# Editing a minibinder against a metallo-beta-lactamase domain protein

The surface covered by this binder consisted mostly of loops, flanked by helices, and it mixed exposed backbone and charged groups with hydrophobic side chains. It belonged to a metallo-beta-lactamase domain protein from Oscillospiraceae, and the binder was a 94-residue helical miniprotein. All structures and binding effects described here were computed, not measured.

Target sequence: MNVLNLPPLSQFGVNSYLIWDENMNGALIDAPYGGDYILKQIAEKGVKLKKILLTHGHCDHIASAAYVSYKTGAEIVIHSADREKLTNGKTNLTEYFGLPPVDPIGEATEIQDGDIVTVGELEFEVLHTPGHTSGSVCYILGDNMYCGDTLFKNSMGRTDMTDGSEKAMYESLAMLYDFDTKTDYKLFSGHGENSTMFEERAHNPYMKYAWEHFAGEE

Starting binder sequence: QNPFGMFAPGLSKQQFEARVEALSEMLKEGQAQVLEQQFGLDPELIEDAAEGKIPAEEVAEAILEAIQELREENPDATWQEVREAIEEKVEELQ

Backbone model:
């Protein structure tokens, strides 16, 4: 398994990740602005891009998805609760930022919590983590967690836009706090620097708050 | 409110340097479309950076500094406000 962090090249600062197996079958996690640069990196690595795995449907994470899919044939994957954001400027925030509409995405595969997304030999487990958006997910591959805008180093995603929910976010963070506590997942977030799950469990004030107030509710 | 989805925005030194490097590469390659769209850069500036008439790293640093400085004071700065701040900063290089 090979991972390339594509550095953020837009004013929104979105991290994107190119991941591929030994047979060069690859996945792209989020498709921010700068699709030509993304395509250049894919070509330079010799990756056969099969799928684009969207962590959520905000415009800064989906901006190049249609373009990259068109050029590579890759299938676009998104959680069902964020599917409508692929064409809705109110909920994907293009209208909020004054941006043109995202290029049309005609086909996307909808996923749910617990699904396995297969790319060659890569098997991504889908973990539904609503809060930033209703369809936010983390993708888990081995000891790597691609957490989009749910969890940041010493922070969390904002919850005050459209279908965001502070309660849902804290429930998701409480679940993550107790998720597979033996594995120190390397956290690859949508913005900012990488972290690890042990570091965030120990020091992230939002995870601490979530665990203290939202853990064990049934 | 942070328009990038982060509660406490800012880049580490390593992240800043990585972004400067990547953005410098885009400037040296003359990737005009995204540079104009995202950062409002003048096509002539992009061409000058690609030809080595202006150091691409200095342009990249100016862009990232303008974004960081503006959003420290106004986390909800719009796409156009960010482009305006970049324009002011890069004019100092010309």
């Amino acid at each position: 398994m090979n991972v390339l962090n594509l550095p953020p090249l837009s004013q929104f600062g979105v991290n994107s990740y190119l991941i591929w197996d030994e047979n060069m079958n690859g996945a792209l996690i989020d498709a921010p602005y700068g699709g030509d640069y993304i395509l250049k990196q894919i070509a330079e690595k010799g990756v056969k891009l099969k799928k684009i795995l969207l962590t959520h449907g905000h415009c800064d994470h989906i901006a190049s998805a249609a373009y990259v899919s068109y050029k590579t044939g890759a299938e676009i994957v998104i959680h069902s609760a964020d599917r409508e954001k692929l064409t809705n400027g109110k909920t994907n925030l293009t209208e909020y930022f004054g941006l043109p509409p995202v290029d049309p995405i005609g086909e996307a595969t909808e996923i749910q919590d617990g699904d396995i997304v297969t790319v060659g030999e890569l098997e991504f487990e889908v973990l539904h983590t609503p809060g930033h958006t209703s369809g936010s997910v983390c993708y888990i591959l081995g000891d790597n967690m691609y957490c989009g805008d749910t969890l940041f180093k010493n922070s969390m995603g904002r919850t005050d836009m459209t279908d965001g929910s502070e309660k849902a976010m804290y429930e998701s963070l409480a679940m993550l706090y107790d998720f597979d506590t033996k594995t120190d997942y390397k956290l690859f977030s949508g913005h900012g620097e990488n972290s690890t799950m042990f570091e965030e469990r120990a020091h992230n004030p939002y995870m601490k708050y979530a665990w203290e107030h939202f853990a064990g509710e049934e | 409110q942070n328009p990038f989805g982060m509660f406490a925005p800012g880049l580490s030194k390593q992240q800043f340097e990585a972004r400067v490097e990547a953005l410098s590469e885009m400037l040296k390659e003359g990737q005009a479309q995204v540079l104009e769209q995202q950062f409002g850069l003048d096509p002539e500036l992009i061409e000058d950076a690609a030809e080595g008439k202006i150091p691409a790293e200095e342009v990249a640093e100016a862009i990232l500094e303008a974004i960081q400085e503006l959003r420290e004071e106004n986390p909800d700065a719009t796409w156009q406000e960010v482009r305006e701040a970049i324009e002011e900063k890069v004019e100092e290089l010309q």

In the starting model, the binder's N-terminal loop reached target Phe12, Ser155, His191 and Glu193. Its first helix ran along target Pro7 to Ser10 and formed a salt bridge from binder Glu29 to target Lys40. Its second, fourth and fifth helices converged on target Gln11.

A script chose the edits, all of them in the binder. Each mutant was built on and compared with the working design, meaning the best design up to that point.

## 1. Mutant p.Ile67Glu

In the p.Ile67Glu mutant, predicted binding was weaker than in the working design. Binder Ile67, in helix 4, had rested against target Gln11. The mutant could not be placed reliably, so its contacts were unknown. A charge may have been costly where a hydrocarbon side chain had packed, since glutamate gives up its surrounding water reluctantly. The edit was dropped.

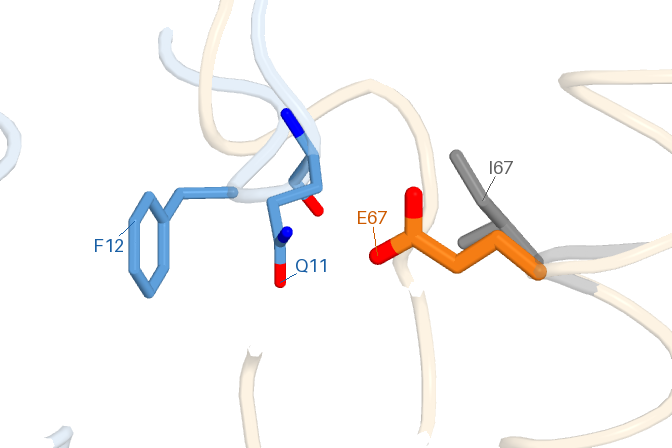
The p.Ile67Glu edit laid onto the earlier pose near target Gln11 and Phe12, with the old side chain gray, the new one orange and target residues blue. The close-ups each come from a single predicted structure, whose polar contacts are dashed; some don't hold up in repeat predictions, and the text doesn't count them.

## 2. Mutant p.Gln1Leu/p.Gly5Pro

Checked in silico, p.Gln1Leu/p.Gly5Pro looked like a downgrade and was set aside. In the binder's N-terminal loop, Gln1 had lacked a steady partner and Gly5 had only grazed target Asp149 and Met156. No trustworthy pose emerged for the mutant. Proline may have restricted a backbone that glycine left flexible, but the effects of the two edits could not be separated.

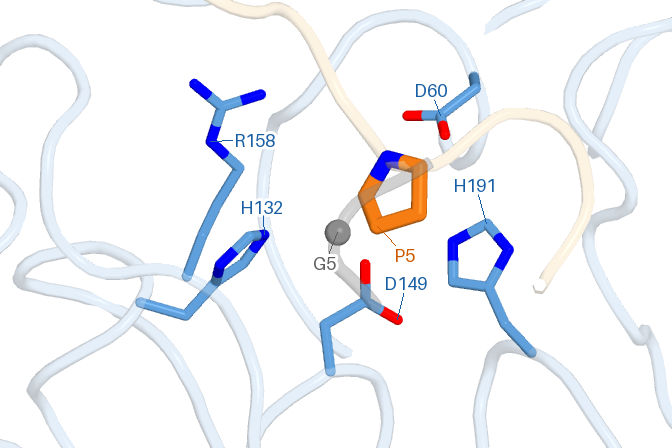
The p.Gly5Pro edit laid onto the earlier pose, with target Asp149, Arg158 and His191 among the residues drawn.

## 3. Mutant p.Arg19Leu

With the binder carrying p.Arg19Leu, affinity was predicted to fall. Binder Arg19, in helix 1, had hydrogen-bonded to the backbone of target Pro8 and Ser10 while lying against Pro8. A leucine side chain cannot donate hydrogen bonds, which plausibly explained the loss, although the mutant's placement was uncertain. Arginine stayed.

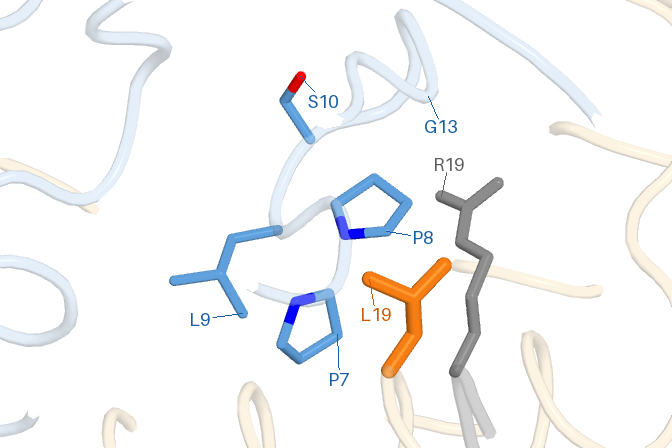
The p.Arg19Leu edit beside target Pro7, Pro8, Leu9 and Ser10.

## 4. Mutant p.Gln38Leu

In the p.Gln38Leu mutant, the modelled bond with the target was weaker. Binder Gln38, in helix 2, had packed against target Ser10 and Tyr33 and exchanged hydrogen bonds with target Gln11. The mutant gave no dependable pose. Leucine lacked the amide that had reached the target backbone, a likely reason for the decline, and it was not kept.

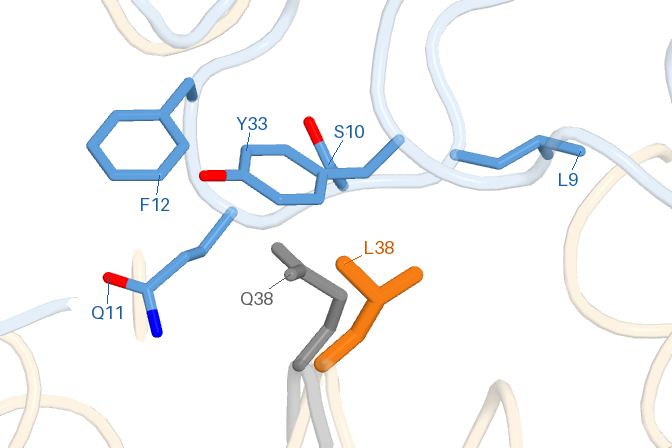
The p.Gln38Leu edit laid onto the earlier pose near target Ser10, Gln11 and Tyr33.

## 5. Mutant p.Gln1Val/p.Ala22Met

On computation, p.Gln1Val/p.Ala22Met looked like a step down. Binder Gln1 had held no steady contact, while Ala22 in helix 1 had sat against target Pro7. Methionine might have crowded a space suited to alanine, but with paired edits and an unresolved pose this remained a guess. Neither edit was carried forward.

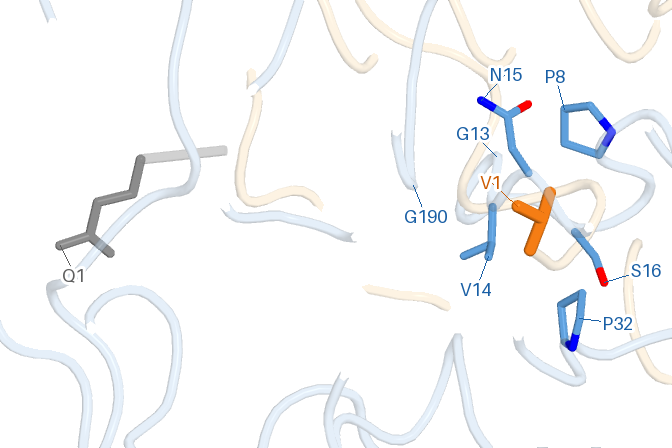
The p.Gln1Val edit laid onto the earlier pose, with target Pro8, Gly13 and Asn15 among the residues drawn.

## 6. Mutant p.Gln31Asp

With p.Gln31Asp in the binder, affinity was predicted to rise. Binder Gln31, in the loop after helix 1, had only brushed target Tyr37. The new aspartate lay near target Asp36, where like charges would ordinarily repel, so the contacts did not explain the gain. The edit entered the working design.

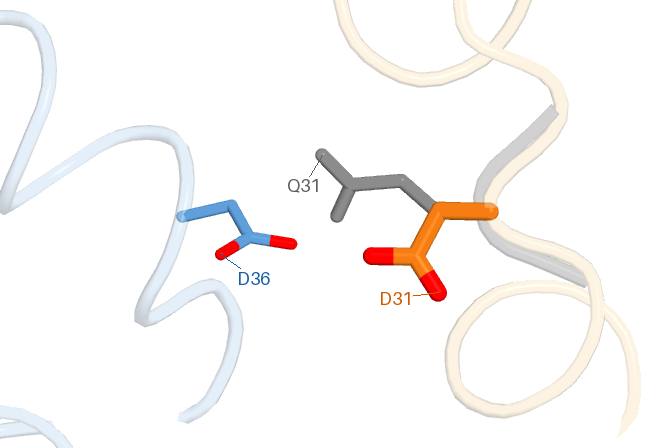
The p.Gln31Asp edit near target Asp36, with the old binder laid onto the new pose.

## 7. Mutant p.Gln1Tyr

In the p.Gln1Tyr mutant, computed binding was weaker than in the working design. Binder Gln1 had by now been in marginal contact with target Arg158. With tyrosine there, the complex could not be modelled with confidence, and so faint an earlier contact offered little explanation. Glutamine was retained.

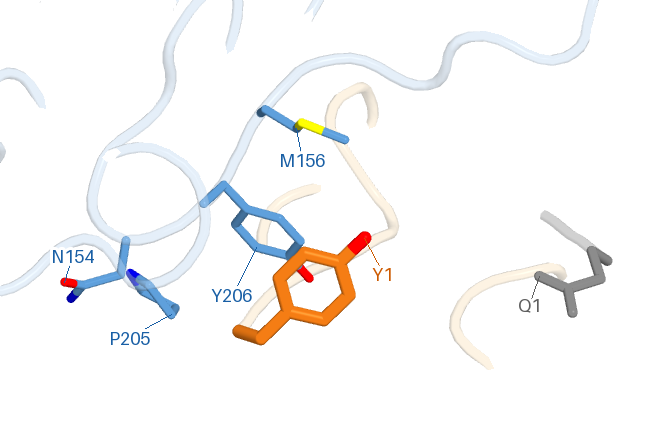
The p.Gln1Tyr edit laid onto the earlier pose near target Asn154, Met156, Pro205 and Tyr206.

## 8. Mutant p.Trp79Leu

Checked in silico, p.Trp79Leu looked like an upgrade. Binder Trp79, in helix 5, had packed against target Gln11, Phe12, Phe97 and Leu99. Leucine kept all these partners, and its backbone added a hydrogen bond to target Gln11. Elsewhere, binder Ile67 gained packing against that glutamine, while binder Gln38 lost its bond to the glutamine's backbone and binder Phe4 left target Phe97.

The smaller aliphatic side chain may have let the helix seat better while still covering the hydrophobic patch. Leu79 joined Asp31 in the working design.

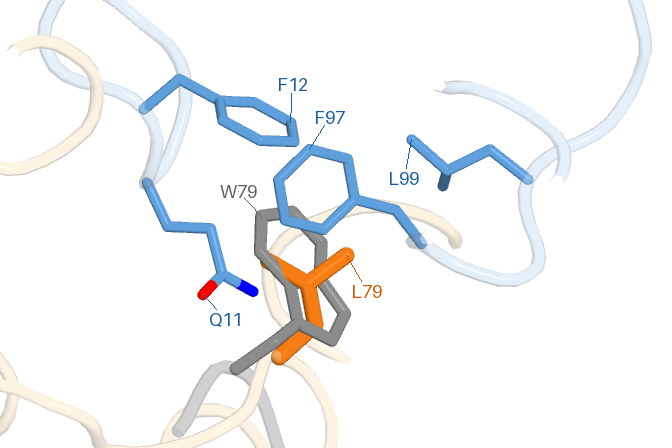
The p.Trp79Leu edit among target Gln11, Phe12, Phe97 and Leu99.

## 9. Mutant p.Met26Val/p.Glu72Lys

With the binder carrying p.Met26Val/p.Glu72Lys, affinity was predicted to rise sharply. In helix 1, binder Met26 had packed against target Leu9, and valine reached both Leu9 and target Tyr37. Binder position 72, in helix 4, had no lasting target contact before or after. Binder Gln1 gained a hydrogen bond to the backbone of target Tyr96 and packing against target Phe97, and the backbone of binder Phe7 bonded to target Ser155. Binder Ile67 eased away from target Gln11.

Compact valine may have fitted the hydrophobic surface better, but the charge reversal could also have acted on the binder's fold or at long range. Neither edit was tested alone, and both were carried forward.

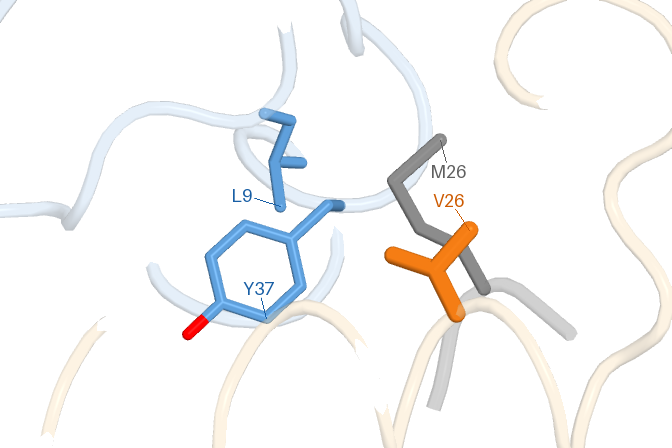
The p.Met26Val edit beside target Leu9 and Tyr37.

## 10. Mutant p.Phe7Trp

In the p.Phe7Trp mutant, the predicted bond with the target was weaker. Binder Phe7, in the N-terminal loop, had nestled against target Met156, Arg158 and Tyr206, with its backbone bonded to Ser155. Tryptophan lay instead against target Pro8 and Ser10, bonding to the Ser10 backbone. Binder Pro3 and Phe4 found new packing, but Gln1 lost target Tyr96 and Phe97. The larger ring probably did not fit the original site and rearranged the loop. The edit was discarded.

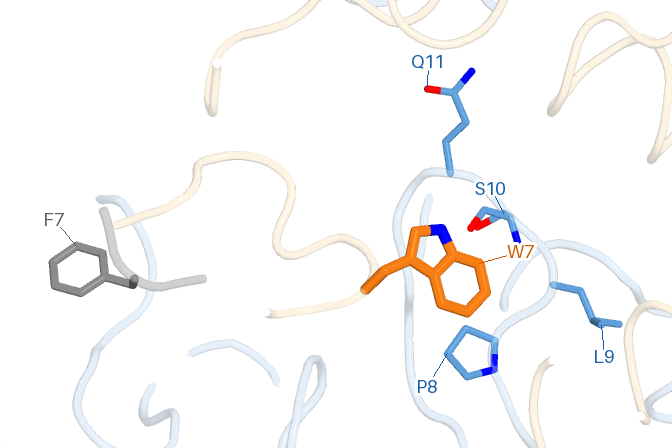
The p.Phe7Trp edit near target Pro8 to Gln11, with the old binder laid onto the new pose.

## 11. Mutant p.Leu11Thr

Checked computationally, p.Leu11Thr looked like a wash. Binder Leu11, a loop residue, had packed against target Gly192, whereas threonine only skimmed target Glu193. Binder Gln38 picked up contact with target Phe12. Either the leucine contact mattered little or the new one offset its loss. The working design was unchanged.

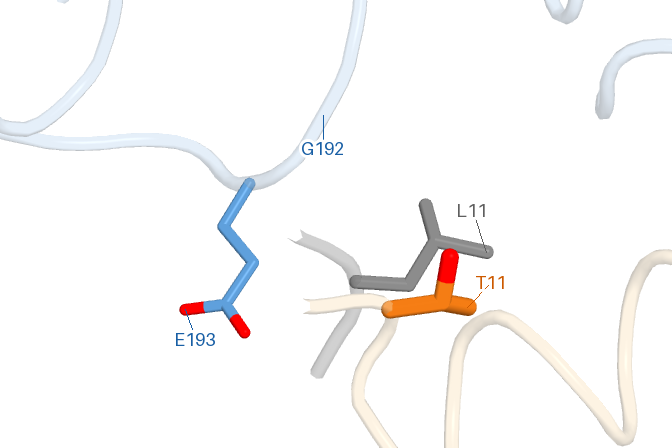
The p.Leu11Thr edit beside target Gly192 and Glu193.

## 12. Mutant p.Phe39Tyr

With p.Phe39Tyr in the binder, affinity was expected to hold about steady. At this helix 2 position, both rings packed against target Leu9, Ser10 and Gln11, and tyrosine added hydrogen bonds to the backbone of Leu9 and Ser10. Among other shifts, binder Gln38 lost its bond to the target Gln11 backbone and binder Gln1 left target Phe97. Those losses, or the cost of stripping water from the hydroxyl, may have cancelled the gain. Phenylalanine stayed.

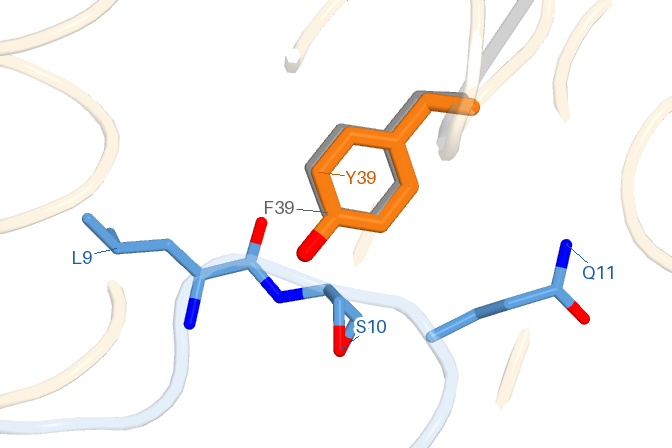
The p.Phe39Tyr edit beside target Leu9, Ser10 and Gln11.

## 13. Mutant p.Pro3Met

In the p.Pro3Met mutant, modelled binding was about as strong as in the working design. Binder Pro3, in the N-terminal loop, had leaned on target Phe12 and Phe97, while methionine scarcely reached target Arg158. Binder Gln1 also let go of target Tyr96 and Phe97. That these losses cost so little suggested that the contacts at the tip of the chain were dispensable. The edit was not adopted.

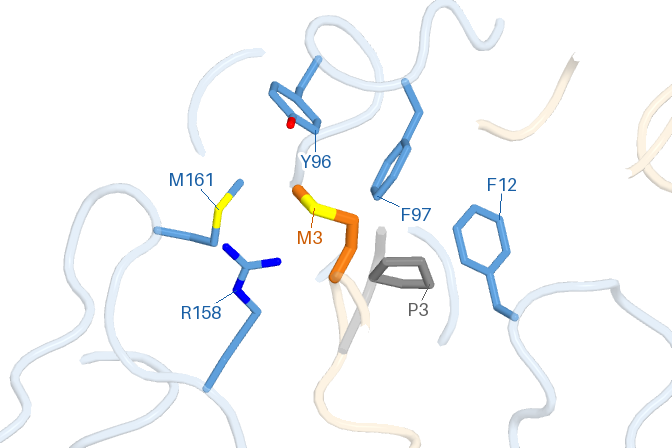
The p.Pro3Met edit with target Phe12, Tyr96, Phe97 and Arg158.

## 14. Mutant p.Val82Lys

Checked in silico, p.Val82Lys looked like a severe downgrade. Binder Val82, in helix 5, had packed against target Gln11, which lysine hardly touched. Binder Gln1 again lost target Tyr96 and Phe97, though the previous mutant had tolerated that. The likelier cause was a long, charged side chain in the close packing around target Gln11, echoing p.Ile67Glu. Valine was kept.

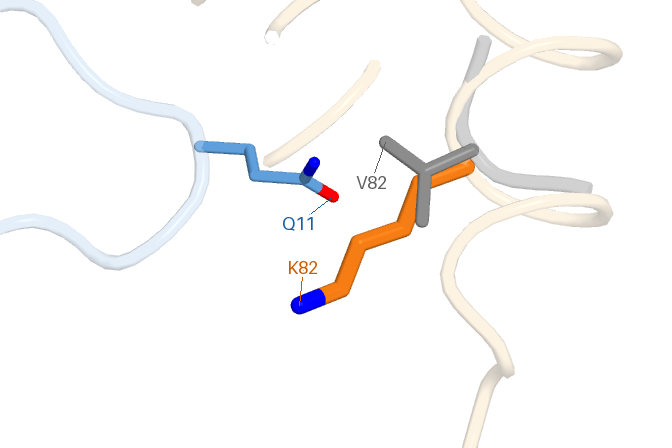
The p.Val82Lys edit beside target Gln11.

## 15. Mutant p.Leu11Ala/p.Arg19Leu

With the binder carrying p.Leu11Ala/p.Arg19Leu, affinity was predicted to fall steeply. Binder Ala11 gave up packing against target Gly192 for a faint touch on Glu193. Binder Leu19 lay against target Pro7 and Pro8 but lacked arginine's hydrogen bonds to the target backbone. The pose shifted, and the binder's N-terminal loop changed partners. Earlier single edits pointed to the arginine as the larger loss, although alanine at position 11 was never tested alone. Both edits were dropped.

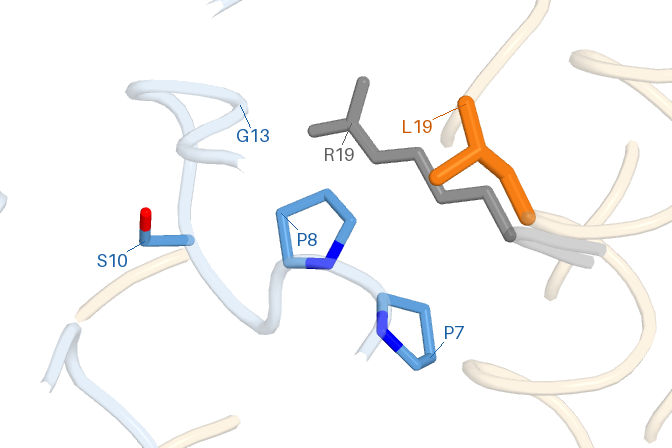
The p.Arg19Leu edit near target Pro7, Pro8, Ser10 and Gly13.

## 16. Mutant p.Ile67Val/p.Leu79Phe

In the p.Ile67Val/p.Leu79Phe mutant, predicted binding was weaker. Shortening binder Ile67 removed a marginal contact with target Gln11. Binder Phe79 kept leucine's backbone hydrogen bond and its packing against target Gln11, Phe12 and Leu99, but lost Phe97, and binder Phe4 left target His191. An aromatic ring may have suited position 79 less well, though the accompanying edit prevented firm attribution. Neither was retained.

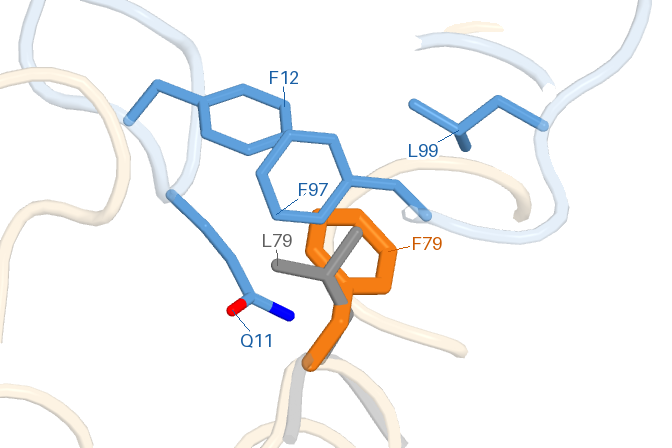
The p.Leu79Phe edit among target Gln11, Phe12, Phe97 and Leu99.

## 17. Mutant p.Gln37Arg

On computation, p.Gln37Arg looked like a large downgrade. Binder Gln37, in helix 2, had lightly touched target Tyr33 and Pro100, and arginine packed more fully against Pro100. However, binder Phe7 lost its hydrogen bond to target Ser155, and binder Arg19 lost its bond to the target Pro8 backbone. The longer, charged side chain may have disturbed the fit across the interface in exchange for a local contact. The edit was rejected.

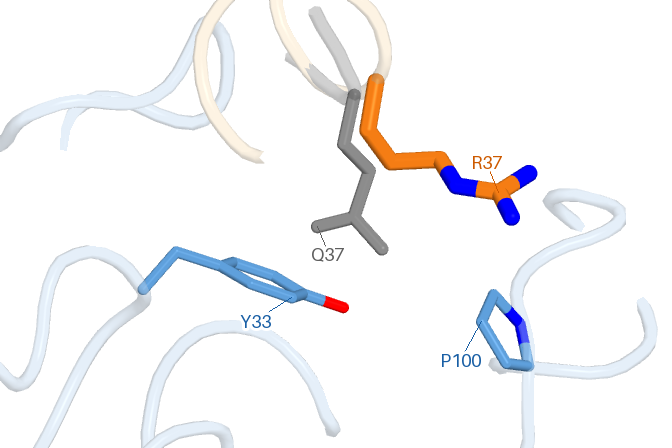
The p.Gln37Arg edit beside target Tyr33 and Pro100.

## 18. Mutant p.Leu79Trp

With p.Leu79Trp restoring the starting residue, affinity was predicted to fall. Binder Trp79 kept the backbone hydrogen bond to target Gln11 and packed against Gln11 and Phe12, but no longer reached target Phe97 or Leu99. Because that hydrogen bond survived, leucine's advantage seemed more likely to lie in its size and shape. Leucine remained.

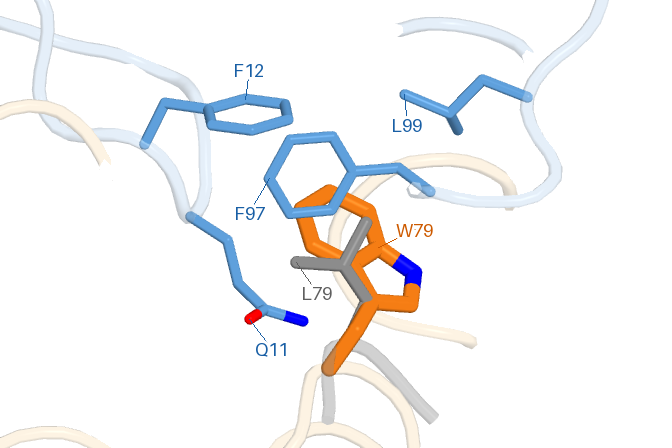
The p.Leu79Trp edit among target Gln11, Phe12, Phe97 and Leu99.

## The resulting design

The best design overall was mutant 9, which carried p.Met26Val/p.Gln31Asp/p.Glu72Lys/p.Trp79Leu relative to the start. It was predicted to bind far better than the starting design, and its interface was modelled with confidence.

Final binder sequence: QNPFGMFAPGLSKQQFEARVEALSEVLKEGDAQVLEQQFGLDPELIEDAAEGKIPAEEVAEAILEAIQELRKENPDATLQEVREAIEEKVEELQ

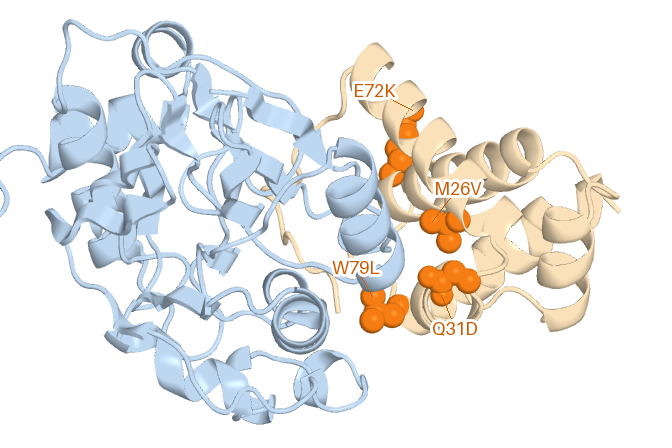
The whole final complex, with the target pale blue, the binder pale orange and the side chains that differ from the start shown as orange spheres.

## What this target wants from a binder

The predictions favored a close fit around the target loop from Pro7 to Phe12. Binder Arg19 and Gln38 supplied hydrogen bonds to its backbone, and leucine was a poor substitute for either. Binder Arg71, never edited, also bonded to target Gln11. Around these polar contacts, the models favored aliphatic side chains, with leucine over tryptophan at binder position 79 and valine over lysine at 82. Position 39 accepted phenylalanine or tyrosine.

Farther out, the predictions preferred phenylalanine to tryptophan at binder position 7, against target Met156, Arg158 and Tyr206. Binder Val26, against target Leu9 and Tyr37, was favored together with Lys72, and Asp31 was favored for reasons the contacts did not reveal. Binder positions 3 and 11 each tolerated a substitution, whereas every mutant that replaced Gln1 fared worse.

The predictions argued against placing charges at the packing positions beside target Gln11, removing side chains that bonded to the target backbone, enlarging binder residues 7 or 79, and putting arginine at 37. An added local contact did not ensure better predicted binding when contacts elsewhere gave way.